# Side-chain preferences at the interface of a minibinder and a *Pseudomonas* histidine kinase

The starting design was a 68-residue minibinder whose three helices lay against a helix and the neighbouring loops of a *Pseudomonas* histidine kinase, of which the sequence below may represent one domain.

Target sequence: MHQFQVLIHQPRPFHQIVLHQAFNAQGVYSVRLTEDMPGTLACLNQERPVDVLVLDHDMPISSAQSLFRHLATEGAAQALLFVGQGKGNGPDLAREARKLGLWVLDELPWPMSTVALGKALGRLPAPIG

Starting design: SPYEDSFEELFRIIVRRMPEYAGYRALFRYAFDKEYERAARRAGGRADEAELLAMLRAEVEEGLRDQQ

Predicted starting complex, target first:
């Protein structure tokens, strides 16, 4: 059985664990974990596809913009999932991603609902080996 | 040791909020060790364990509140 291929970019390790276990609770086990941008880019350059790239909605805008340009140019991930409070008084990262034509699957708050995650994943086409 | 005691306190908090994490000690220990190492590097070779525990406790409580 083929599973969704997930890449999680989360510098905060306990948040990273929570995300990983939430995907496992939804039956998604093909999860790669990264804590910094070089690691994320290295994973995106691998042969394994990325169906969902999970990002912290509160990550620094400069890091996000660099990543979004890479994704838009290379098509390295099918969809983005933002987890966090979002723009508050800062830039709207999901809007920035959409402006570059990237598919934002959903924007989920902390603490993240596993039910909401499952609904977001239901929007993806069935994985093809 | 104070280092081990700090991790055990954090792990108890984790499991109290999410009992299904009781089997994940090694994973959370790995995360704890990584954060200590990062903090020690920022501080020039040693970290303030009490400050690290307070920070990590807050992070855990943020990420796990939905599971109550």
């Amino acid at each position: 059985m083929h599973q969704f291929q997930v890449l999680i970019h989360q510098p905060r390790p306990f948040h990273q664990i929570v995300l990983h276990q939430a995907f496992n609770a939804q039956g998604v086990y093909s999860v790669r974990l990264t804590e910094d941008m070089p690691g994320t880019l290295a994973c995106l350059n691998q042969e394994r596809p990325v169906d969902v790239l999970v990002l912290d909605h509160d990550m620094p805008i400069s890091s996000a913009q660099s990543l979004f340009r890479h994704l838009a140019t290379e098509g390295a991930a099918q969809a983005l999932l933002f987890v966090g409070q979002g723009k508050g008084n800062g830039p709207d990262l999901a809007r920035e991603a959409r402006k570059l034509g990237l598919w934002v699957l959903d924007e989920l708050p902390w603490p993240m609902s596993t039910v909401a995650l499952g609904k977001a994943l239901g929007r993806l086409p069935a994985p093809i080996g | 040791s104070p280092y081990e005691d700090s991790f055990e306190e954090l792990f108890r908090i984790i499991v109290r909020r999410m009992p299904e994490y009781a089997g994940y000690r090694a994973l959370f220990r790995y995360a704890f060790d990584k954060e200590y190492e990062r903090a020690a590097r920022r501080a020039g070779g040693r970290a303030d364990e009490a400050e690290l525990l307070a920070m990590l406790r807050a992070e855990v409580e943020e990420g796990l509140r939905d599971q109550q």

The binder's L10, I14, F28, A31, L56 and V60 gathered around target F14, while its second helix also covered target P13 and I17. In a binder loop, Y21 and Y24 rested on target Q21. Salt bridges joined binder K34 to target E35 and binder E62 to target R12.

All structures and outcomes here were computed rather than measured, with each statement about binding derived from a predicted interface. Each step was compared with the baseline, the best design up to that point. Residues belong to the binder unless assigned to the target.

## The loop and the charged rim

The first step, Y21F with E62S, was predicted to improve binding greatly. Whereas Y21 had touched only target Q21, F21 also reached target I17 and V18, suggesting that a ring without a hydroxyl suited this nonpolar patch. S62 gave up the salt bridge to target R12. The two effects were not separated, and both changes entered the baseline.

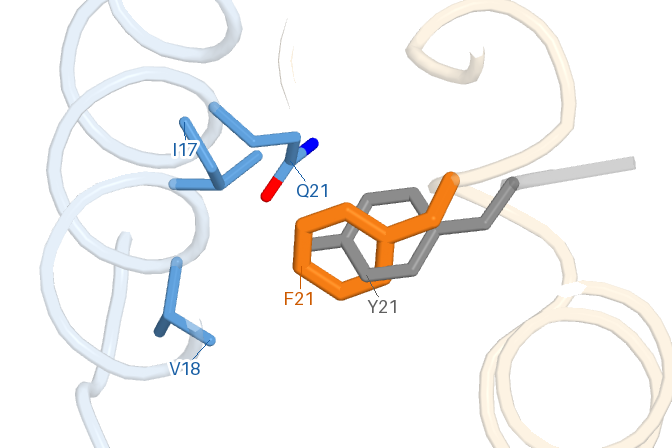
Y21F beside target I17, V18 and Q21, with the old side chain in gray, the new one in orange and target residues in blue. Throughout, dashed lines are the polar contacts of just the one model drawn; only those that persist from model to model count as bonds in the text.

Combining K34H and D66I was expected to reduce affinity sharply. K34 had formed a salt bridge with target E35, while D66 had paired with target R12 and hydrogen-bonded to target H15. The variant could not be placed reliably, plausibly because it lacked these complementary charges, and was discarded.

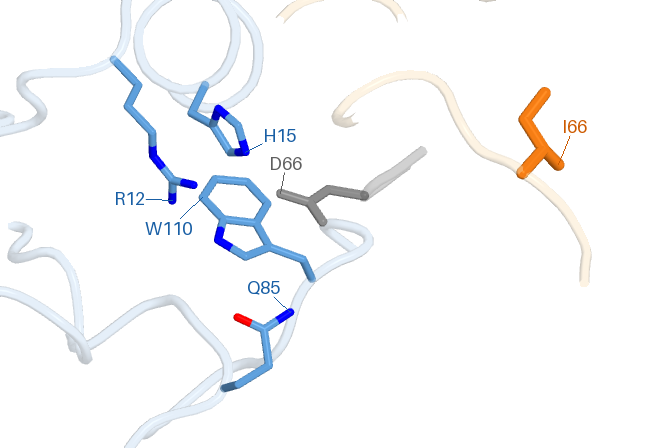
D66I laid onto the earlier design's pose, with target R12, H15, Q85 and W110.

I14L and Y24R brought a large predicted improvement in binding, and both were retained. L14 kept the first helix in contact with target F14. In the loop, R24 hydrogen-bonded to target Q21, replacing the tyrosine's packing and its bond to target N24. Elsewhere, binder E35 gained a hydrogen bond to the backbone of target F14, and E59 a salt bridge to target R12, so the benefit may have reflected a wider resettling.

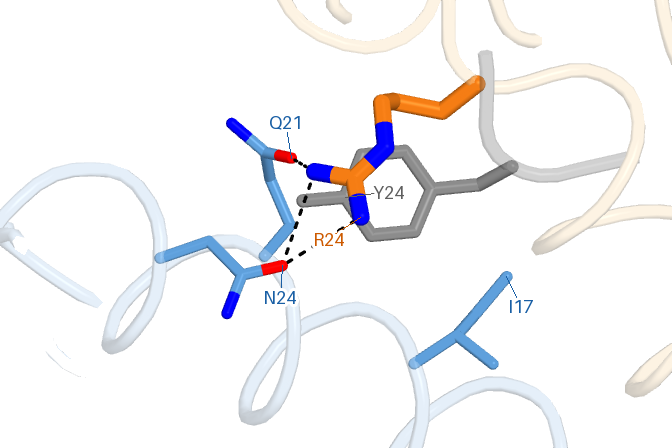
Y24R with target I17, Q21 and N24.

## The second helix and its surroundings

Together, F28L, E35W and Q67G were predicted to impair binding severely, and the baseline stood. F28 had lain against target F14, but the smaller leucine only grazed target I17. W35 still covered target P13 without the backbone hydrogen bond, and G67 scarcely reached target P111. Poorer packing along the second helix was one possible cause.

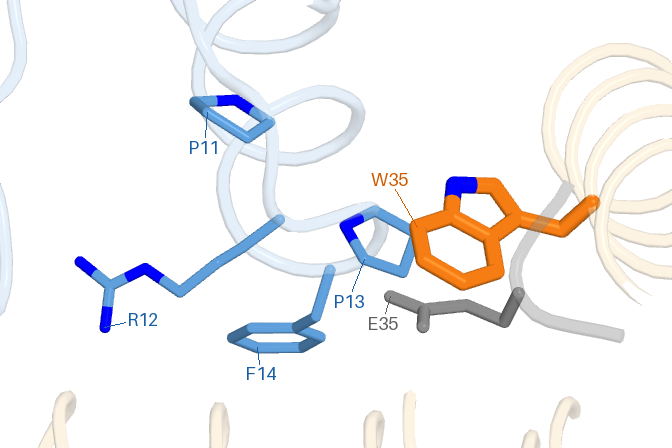
E35W with target P11, R12, P13 and F14.

The next step, F21I with Y30H and D66Q, was expected to reduce affinity greatly and was rejected. No dependable bound arrangement emerged. In the baseline, Y30 and D66 only brushed the target, whereas F21 covered target I17, V18 and Q21. Loss of that ring was therefore the likeliest explanation, though it was not tested alone.

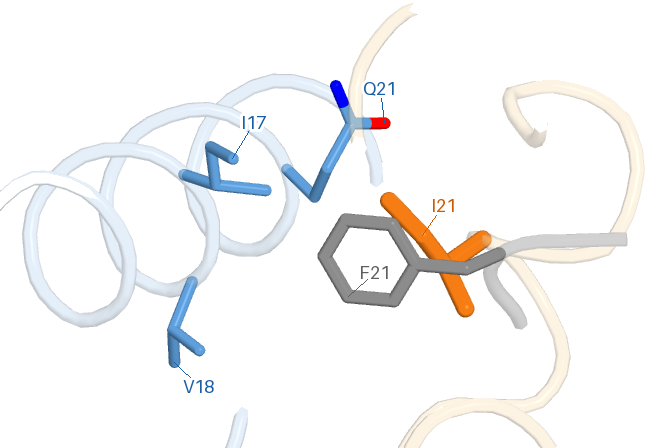
F21I laid onto the earlier design's pose, with target I17, V18 and Q21.

With L27F, R38V and E59D, predicted binding was strongly impaired, and none was kept. L27 had packed against target I17, R38 had sat near the like charge of target R12, and E59 had paired with that arginine. A bulkier residue at 27 or a shorter acid at 59 may have fitted poorly, but the variant's placement was too uncertain to tell.

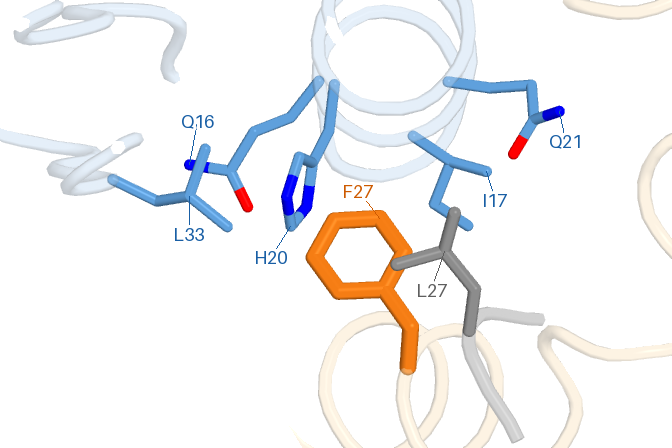
L27F with target Q16, I17, H20, Q21 and L33.

## The third helix and the flanking positions

L14V and S62N left expected affinity essentially unchanged, so the baseline remained. Valine still contacted target F14, while N62 lost the hydrogen bond that serine had made to target R12. Position 14 appeared to tolerate several aliphatic side chains, and the bond from position 62 seemed dispensable.

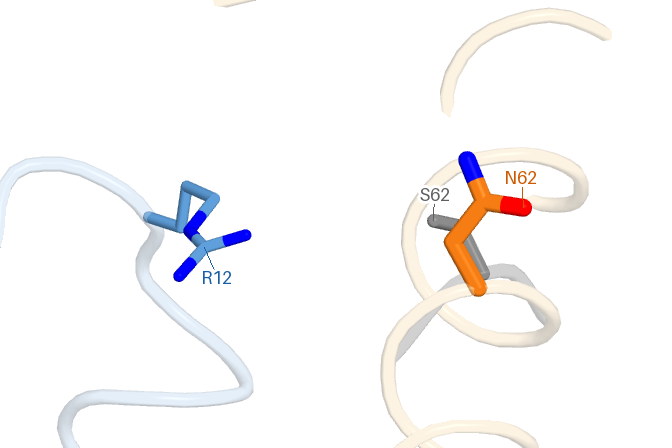
S62N with target R12.

Pairing S62A with Q67R was predicted to impair binding markedly, and the pair was dropped. Alanine could not hydrogen-bond to target R12, and R67 met target P111 where glutamine had held no lasting contact. Since the previous step had lost the same bond without evident cost, suspicion fell on the arginine near the binder's C terminus.

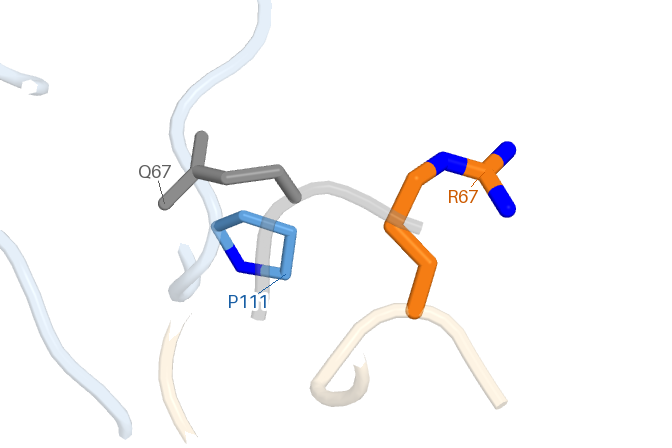
Q67R beside target P111, with the old binder laid onto the new pose.

M18F, E20S and Q67V were expected to reduce affinity substantially and were set aside. The variant had no trustworthy position on the target. Of the original residues, only the loop's M18 had made steady contact, with target V18, and a rigid ring may have fitted there less well than flexible methionine.

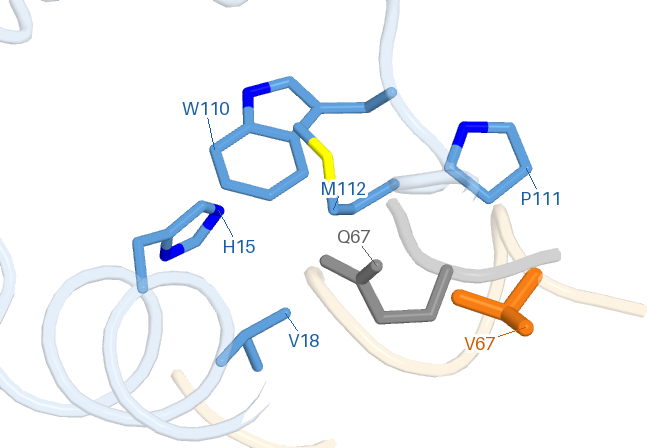
Q67V laid onto the earlier design's pose, with target H15, V18, W110, P111 and M112.

L27V with R41Y was predicted to impair binding and was not adopted. V27 still touched target I17, and neither residue at 41 engaged the target, but V60 lost contact with target F14. The shorter, β-branched valine may have altered how the helices sat.

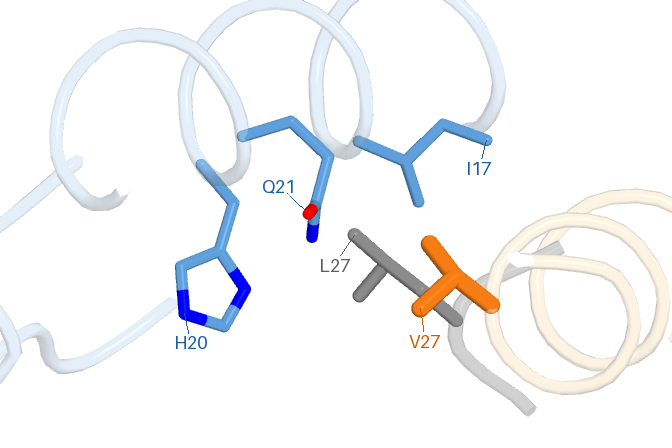
L27V with target I17, H20 and Q21.

For E20N and Q67L, the expected reduction in affinity was large, and the baseline was kept. Position 20 remained free of the target, while L67 newly packed against target F14, H15, V18 and W110. However, F21 lost target Q21, and E59 its salt bridge to target R12. The added hydrophobic contact may have come at the expense of the fit elsewhere.

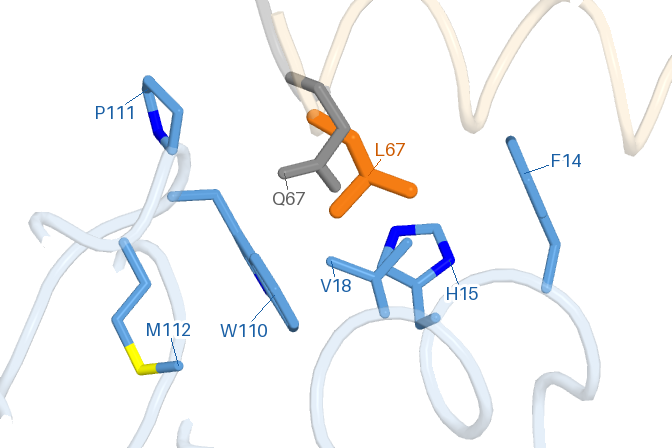
Q67L with target F14, H15, V18, W110, P111 and M112.

## Around target P13

Y30W and E35M made no appreciable difference to predicted binding, and the variant was not carried forward. W30 spread over target Q16, I17 and L33, where tyrosine had only grazed target I17. M35 stayed on target P13 but lacked glutamate's bond to the backbone of target F14, and the E59 salt bridge disappeared. Gains and losses may have cancelled.

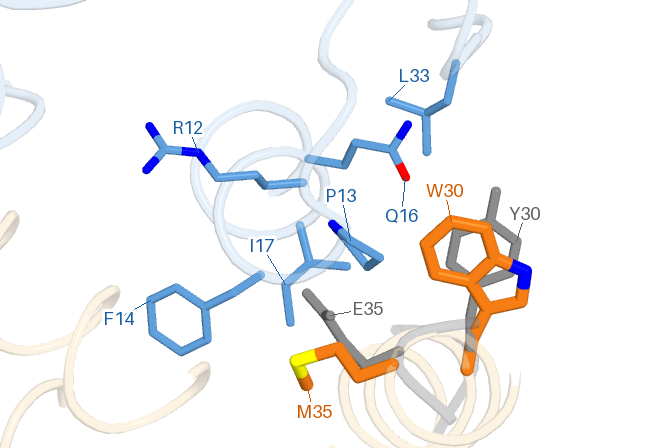
E35M and Y30W with target R12, P13, F14, Q16, I17 and L33.

The combination of R17N, E35M and R38Q was expected to enhance affinity and became the baseline. Position 17 made no stable contact before or after, and M35 again rested on target P13. Unlike R38, which had pressed a positive charge against target R12, Q38 hydrogen-bonded to target E35 and the backbone of target P11. R41 also gained a salt bridge to target E35, and Y30 a hydrogen bond to target Q16. Relief of charge repulsion was a reasonable inference, although no variant isolated it.

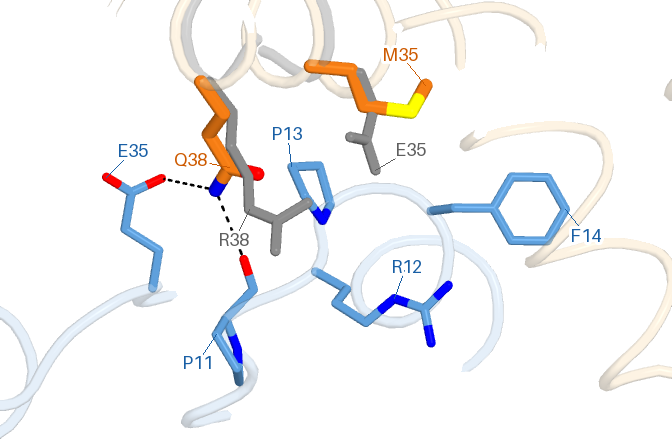
Binder changes R38Q and E35M with target P11, R12, P13, F14 and E35.

## Along the target helix

R24T together with F28W was predicted to impair binding, so neither was retained. R24 had hydrogen-bonded to target Q21 and N24, and the shorter threonine reached neither. W28 added target F14 to the existing contact with target I17, but M18, L27 and Y30 each lost an interaction. The larger ring apparently did not compensate.

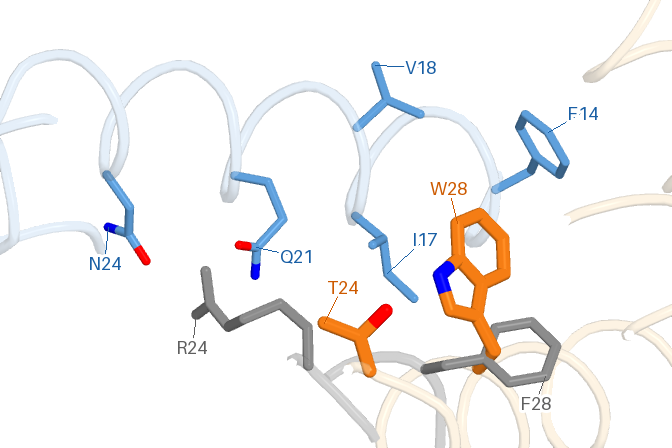
F28W and R24T with target F14, I17, V18, Q21 and N24.

After G23D, E49Q and Q67M, expected affinity was about the same, and the baseline held. Positions 23 and 49 had no steady target partner in either design. Q67 by now lay against target V18 and W110, and methionine added target F14 and H15. Again, broader contact here brought no predicted advantage.

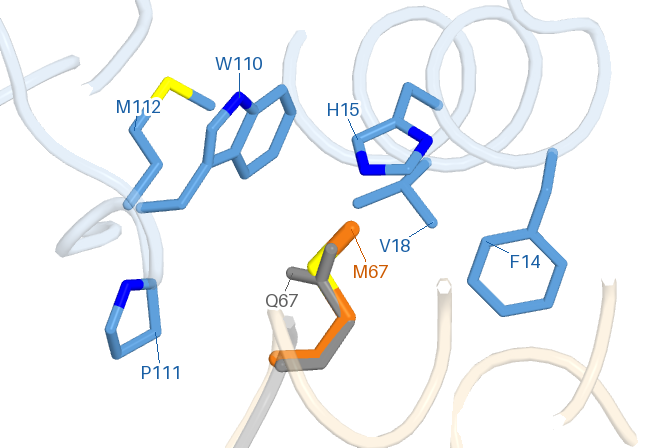
Q67M with target F14, H15, V18, W110, P111 and M112.

F21H with V60W was predicted to impair binding greatly and was rejected. The more polar H21 lost the packing against target I17, V18 and Q21, and nearby M18 and R24 also lost contacts. W60 touched target F14 as valine had. The loop appeared to have loosened, although tryptophan's bulk could have contributed.

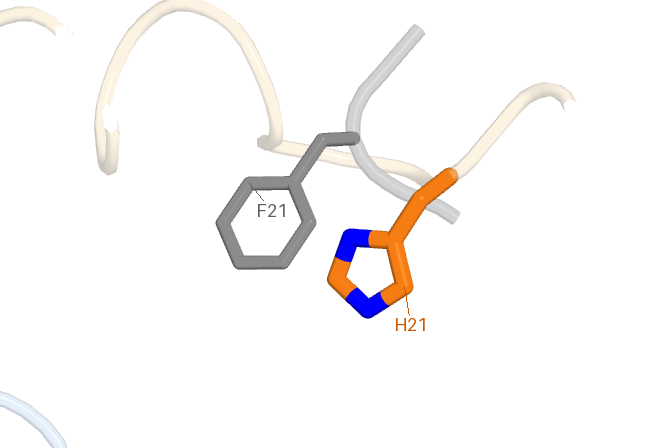
F21H with the old binder laid onto the new pose and no target residue near enough to draw.

## The interface as a whole

The best design carried I14L, R17N, Y21F, Y24R, E35M, R38Q and E62S, which together were expected to enhance affinity greatly over the start.

Final design: SPYEDSFEELFRILVRNMPEFAGRRALFRYAFDKMYEQAARRAGGRADEAELLAMLRAEVESGLRDQQ

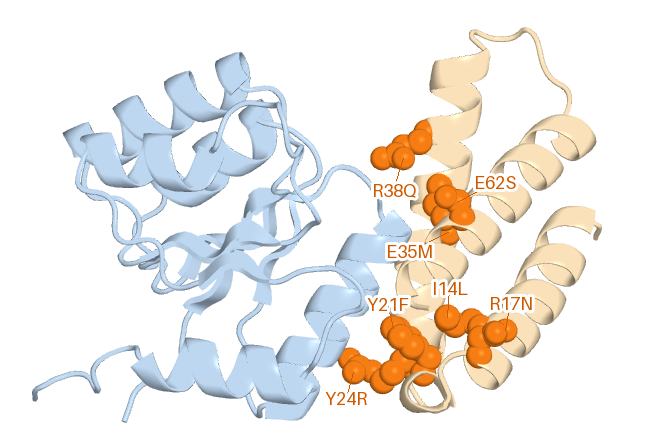
The final complex, with the target in pale blue, the binder in pale orange and side chains differing from the start as orange spheres.

The predictions favoured a closely fitted nonpolar surface over target P13, F14, I17 and V18. This meant phenylalanine at binder positions 21 and 28, leucine at 27, methionine at 18 and 35, and aliphatic residues at 14, 31, 60 and 64. Around it they favoured complementary polar groups: R24 for target Q21 and N24, neutral Q38 for the backbone of target P11, K34 and R41 for target E35, and E59 and D66 for target R12.

Because changes came in groups, the individual preferences remained inferences. The predictions disfavoured variants that put a polar or non-aromatic residue at 21, resized 27 or 28, or removed the charges at 34 and 66. They also gave no reason to replace Q67, even with side chains that touched more of the target.